Researcher: The target is a bacterial HD domain-containing protein.

Target sequence: MMEAKILDYLAWEMLRFNRMDPARMQHLLKVHDFTRMIGQGEQLDEHTQFVAECAALVHDIGIRPAEEKYGASDGKLQEQEGPSHARVLLEKLGLEGADIDRICYLVGHHHTYTGIDGLDYQILVEADFLVNFYEDSLPLEAIQSAYARIFRTKTGKELCRLSYPVKKEEPNAGTD

Starting binder sequence: NKSLSRLILDFVYKSILAFVKKIRKKIYEEDDDESDEEKEKKIEEIEDKFFQFFIKIAQFLKMIRRLLQ

The two are predicted to dock like this:
Amino acid sequence: MMEAKILDYLAWEMLRFNRMDPARMQHLLKVHDFTRMIGQGEQLDEHTQFVAECAALVHDIGIRPAEEKYGASDGKLQEQEGPSHARVLLEKLGLEGADIDRICYLVGHHHTYTGIDGLDYQILVEADFLVNFYEDSLPLEAIQSAYARIFRTKTGKELCRLSYPVKKEEPNAGTD
Amino acid sequence: NKSLSRLILDFVYKSILAFVKKIRKKIYEEDDDESDEEKEKKIEEIEDKFFQFFIKIAQFLKMIRRLLQ
């Protein structure tokens, strides 16, 4: 099955999963497009690009189940609930088991910013931050801190600088 | 038209910065054998923890706004 057709079907299934929630629909589409752009700018191989884009589309699948079970959907609860729901959907689309495992791992860690173990994970985190800067109404000082502490890719940093007046981090000049 | 969330987050972030500044002062005033490099590493770890805590507050406020619609 062509990867582009899989991504399209996955996007539609996620829109249906989030029916009547236009903020969630727009959020997942924006995160996916930033993920696509950053992955292309970082020259990811085709397989890693596909995994990252799938993960972006499904990354918030745990929100609605967490709200139904616990009345809350903080990041930890989303990470607990997301993987099993993502797995069911991805298995229906016929993805390979190893890819499903990786995508579910990313879903279960997308609010965990320590121990990032791959460029697919790093890019997903960066894309999610770019969208949330606006949606969460973050003040510029916090965006500046995220730029310094979270962003690692050249492409993600460039997108951040295009959107916000953050300063490039200079190494502390250890002048004697 | 500023949102209440923006004002709350601005206040919280500035409070965190002020608190971290006091911690940095205390770390550098301690009379111990640690190098400046070791002290800066401690401060960076503390700053990272507060930054991650701040991000969780922002996500919590987003969730509250969504529930109050």

Modeller: The structures and binding effects described here, however believable, are computed rather than measured.

Researcher: What does R66Y do to the starting binder?

Modeller: It is predicted to be damaging. Binder Arg66 forms salt bridges with target Asp21 and Glu67, despite lying near the target's positive Arg24. Tyrosine cannot supply that charge, which may be why the mutant has no reliable modelled placement.

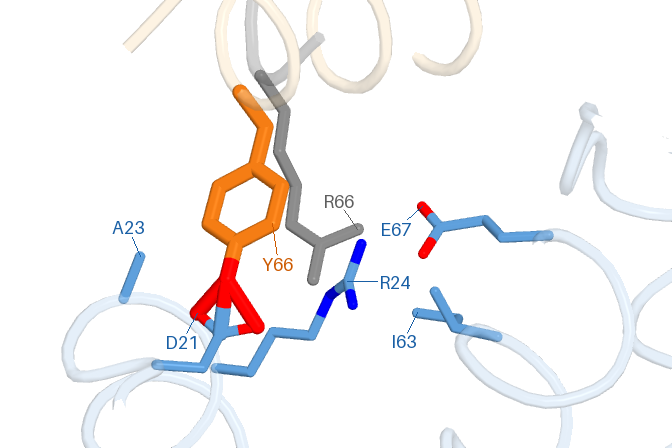
R66Y near target Asp21, Arg24 and Glu67, with the old side chain gray, the new one orange and target residues blue. Each close-up shows one of several predicted models, with close polar atoms joined by dashes; the text follows the consensus of the predictions, so the two can differ.

Researcher: And F51L, in the binder's second helix?

Modeller: The prediction is damaging, so the starting sequence remains the working design. Binder Phe51 rests against target Ser145, Ala146, Arg149 and Ile150. The smaller leucine may fill this patch less well, though its contacts are uncertain.

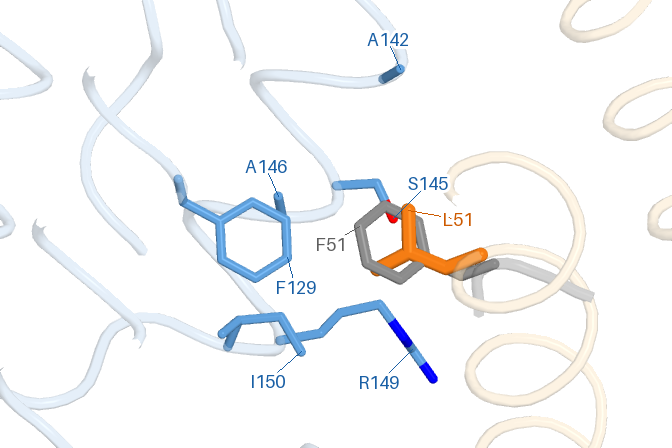
F51L among target Phe129, Ser145, Ala146, Arg149 and Ile150.

Researcher: How does K62R fare?

Modeller: This change is predicted to be advantageous and enters the working design. Like lysine, arginine hydrogen-bonds to target Asn132 and pairs with Asp136, near Arg24. The salt bridge to target Glu135 disappears, so the contacts do not explain the gain.

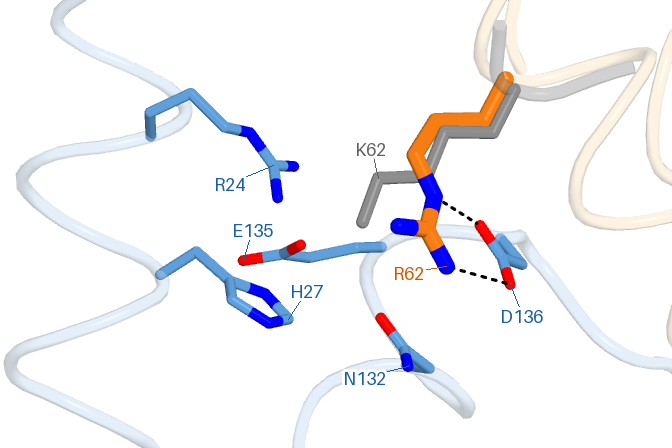
K62R beside target Arg24, Asn132, Glu135 and Asp136.

Researcher: What about F54R?

Modeller: It comes out as severely damaging in the prediction. Binder Phe54 covers target Pro139 and Ala142, and the mutant cannot be placed with confidence. A charged group probably suits that nonpolar surface poorly.

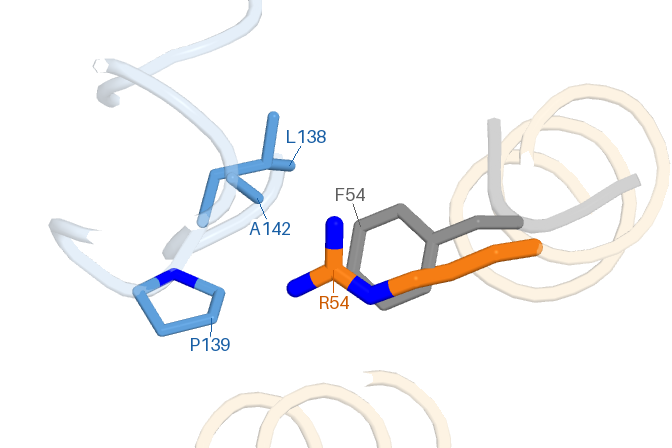
F54R laid onto the earlier design's pose, near target Leu138, Pro139 and Ala142.

Researcher: Suppose R6V and D10A are combined in the first helix?

Modeller: Together they are predicted to be very damaging. Binder Arg6 lies against target Ser137 and Pro139, while binder Asp10 sits near the like-charged target Glu141. Alanine should remove that repulsion, and valine may lack arginine's reach, but the mutant's placement is uncertain and neither change can be singled out.

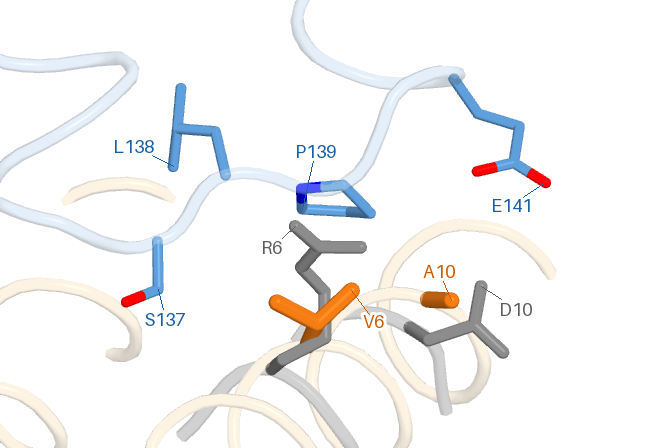
R6V and D10A near target Ser137, Pro139 and Glu141.

Researcher: What happens with R66A?

Modeller: A damaging effect is predicted, with no dependable bound arrangement. Alanine, like tyrosine, cannot form salt bridges with target Asp21 and Glu67. Since small and large neutral replacements both lose ground, the positive charge probably matters.

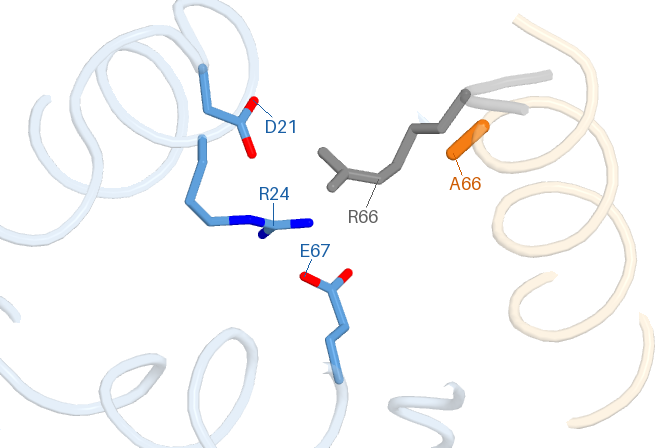
R66A facing target Asp21, Arg24 and Glu67.

Researcher: And R6K together with E44D?

Modeller: The pair is predicted to be advantageous, and both join the working design. Binder Lys6 still touches target Ser137, though no longer Pro139. In the binder's second helix, Glu44 has no consistent partner, whereas Asp44 forms a salt bridge with target Arg149. That could be the benefit, but neither change appears alone.

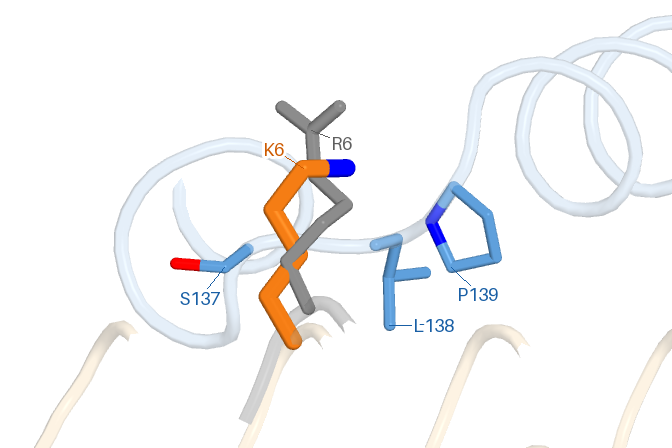
R6K beside target Ser137, Leu138 and Pro139.

Researcher: What comes of Q52A with M63W?

Modeller: This mutant is expected to be strongly damaging. Binder position 52 loses its faint contact with target Tyr113. Binder Met63 lies across target Ala72 and Ser73, but tryptophan meets only Ala72. Elsewhere, binder Phe51 loses target Arg149 as binder Glu47 settles against it. The bulky ring may shift the interface, although the two effects cannot be separated.

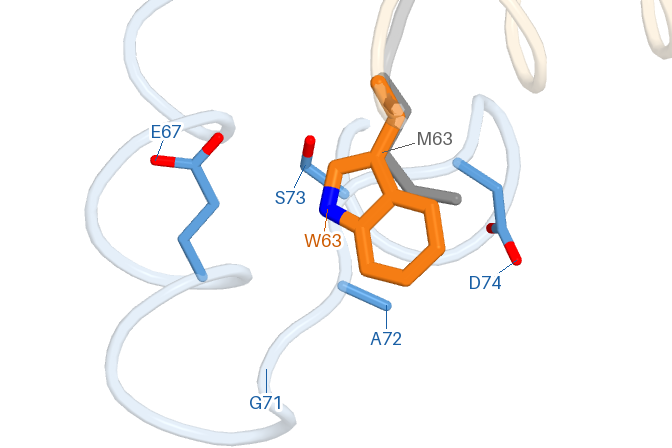
M63W near target Gly71, Ala72, Ser73 and Asp74.

Researcher: How about Y13M, in the first helix?

Modeller: It is advantageous in the prediction and is carried forward. Methionine keeps tyrosine's contacts with target Glu141 and Ala142 and adds Pro139, while binder Leu17 now reaches target Glu141. A flexible nonpolar chain may follow this surface better than a rigid ring.

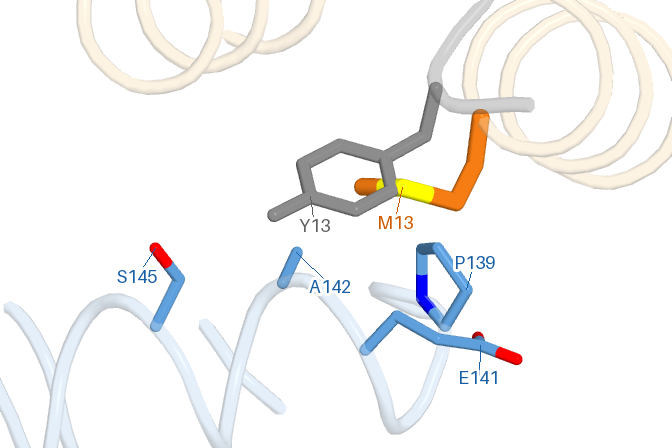
Y13M against target Pro139, Glu141 and Ala142.

Researcher: What does D48Q do?

Modeller: The computed effect is damaging. Binder Asp48 forms a salt bridge with target Arg149. Glutamine still touches that arginine and hydrogen-bonds to it, but a neutral amide apparently cannot make up for the charge attraction.

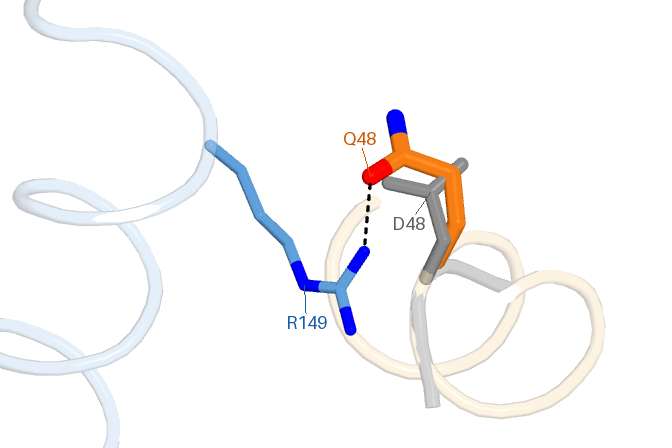
D48Q next to target Arg149.

Researcher: And E47Y combined with R62Q?

Modeller: That combination is predicted to be highly damaging. Binder position 47 trades its salt bridge with target Arg149 for packing against Arg149 and Ser145, with a hydrogen bond to the serine. Binder position 62 loses its bridge to target Asp136, merely grazing it and Glu135. Binder Phe51 also loses contact with target Phe129, Arg149 and Ile150. Lost charge pairs and looser packing may both contribute.

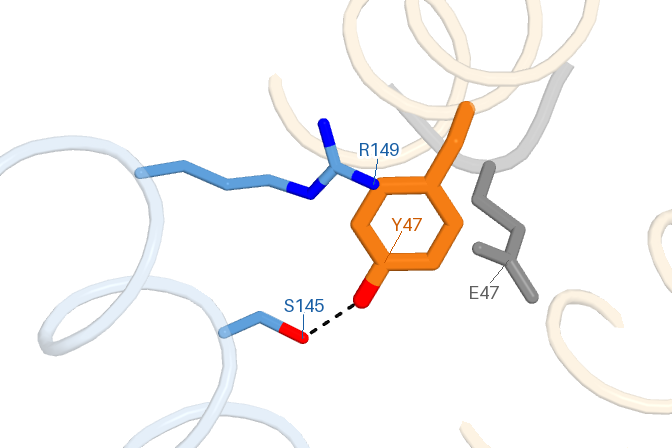
E47Y beside target Ser145 and Arg149.

Researcher: What if K6V accompanies F51L?

Modeller: The pair is modelled as damaging. Valine only brushes target Ser137, where lysine packs against it. Leucine retains target Ser145, Arg149 and Ile150 but misses Phe129 and Ala146, which binder Phe51 reaches in the working design. Either smaller side chain could contribute to the loss.

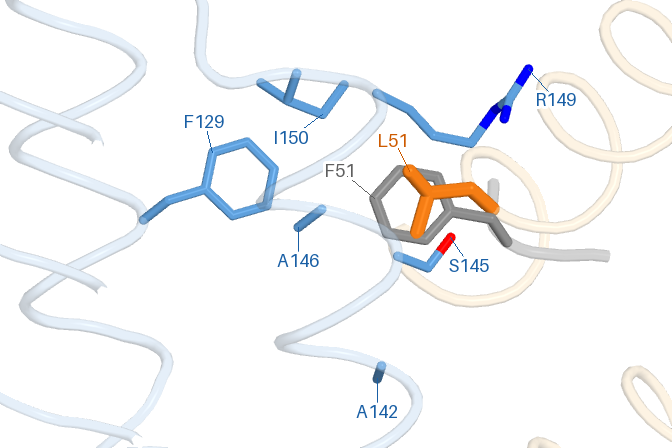
F51L, from the double mutant, near target Phe129, Ala146, Arg149 and Ile150.

Researcher: How does Q59K compare?

Modeller: It is predicted to be tolerated, with essentially no difference, so the working design keeps Gln59. Glutamine hydrogen-bonds to target Tyr113. Lysine preserves that bond and adds packing and hydrogen bonding to target His111, without evident benefit.

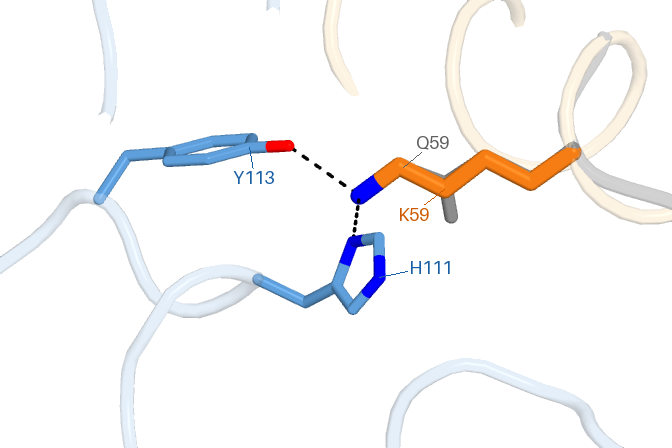
Q59K beside target His111 and Tyr113.

Researcher: And F51L alone, on the current working design?

Modeller: Here too the prediction is damaging. Leucine again misses target Phe129 and Ala146, and binder Asp48 loses its salt bridge to target Arg149. New contacts elsewhere, including binder Ile55 with target Tyr113, do not compensate. The broad aromatic ring seems better able to span this patch.

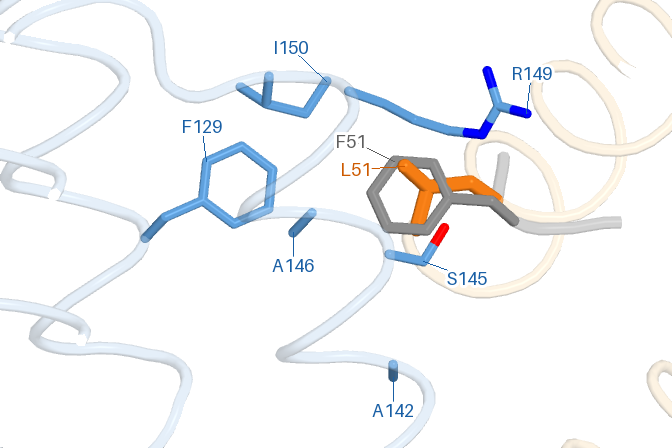
F51L alone among target Phe129, Ser145, Ala146, Arg149 and Ile150.

Researcher: What about Q52M with F53L?

Modeller: These changes are expected to be tolerated, performing about the same, and are not kept. Binder Met52 rests against target Tyr113, which glutamine only skims, and binder Gln59 gains a hydrogen bond to target His111. Binder position 53 makes no lasting target contact with either side chain.

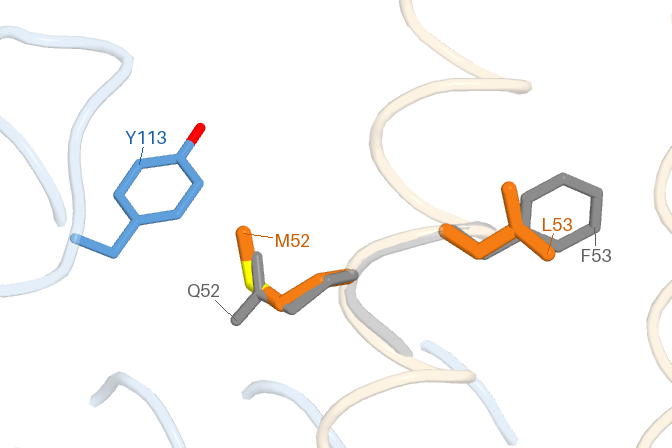
Q52M and F53L shown with target Tyr113.

Researcher: What is the effect of M13E?

Modeller: Glutamate is predicted to be damaging. It keeps methionine's contacts with target Pro139 and Glu141 but loses Ala142, and binder Arg66 no longer packs against target Arg24. An acid is probably a poor match for a partly nonpolar patch that already carries a negative charge.

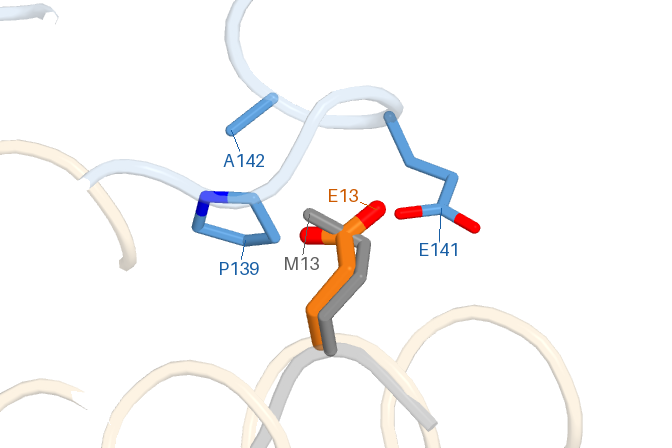
M13E near target Pro139, Glu141 and Ala142.

Researcher: Which design is best overall?

Modeller: The one carrying R6K, Y13M, E44D and K62R. It is predicted to be far better than the start, and its interface is modelled with confidence.

Final sequence: NKSLSKLILDFVMKSILAFVKKIRKKIYEEDDDESDEEKEKKIDEIEDKFFQFFIKIAQFLRMIRRLLQ

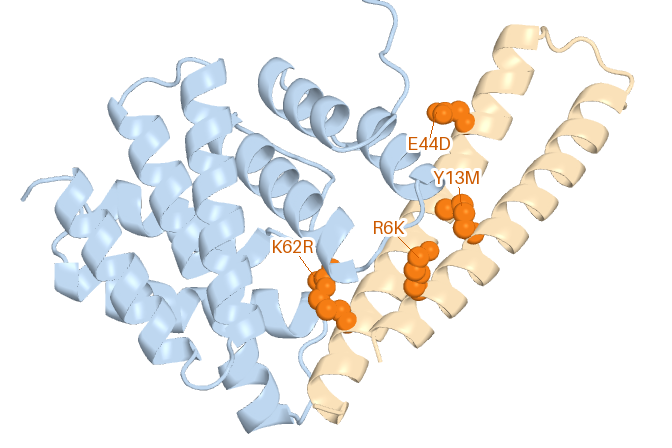
The whole final complex, with the target pale blue, the binder pale orange and side chains that differ from the start as orange spheres.

Researcher: What does this target want from a binder?

Modeller: The predictions favor a nonpolar centre flanked by charge pairs. Binder Phe51 spans the target patch around Phe129, Ala146 and Ile150, while binder Phe54 and a flexible Met13 cover target Pro139 and Ala142. On one side, acids at binder positions 44, 47 and 48 surround target Arg149. On the other, binder Arg62 pairs with target Asp136, and binder Arg66 with target Asp21 and Glu67. Binder Lys6 and Met63 are also favored, though the evidence for them, as for positions 44 and 47, comes only from paired changes. Binder positions 52, 53 and 59 appear to allow some variation.

The predictions argue against shrinking binder Phe51 to leucine, putting glutamate at 13 or arginine at 54, and neutralizing 48 or 66. They favor preserving nonpolar coverage and complementary charges over simply adding contacts.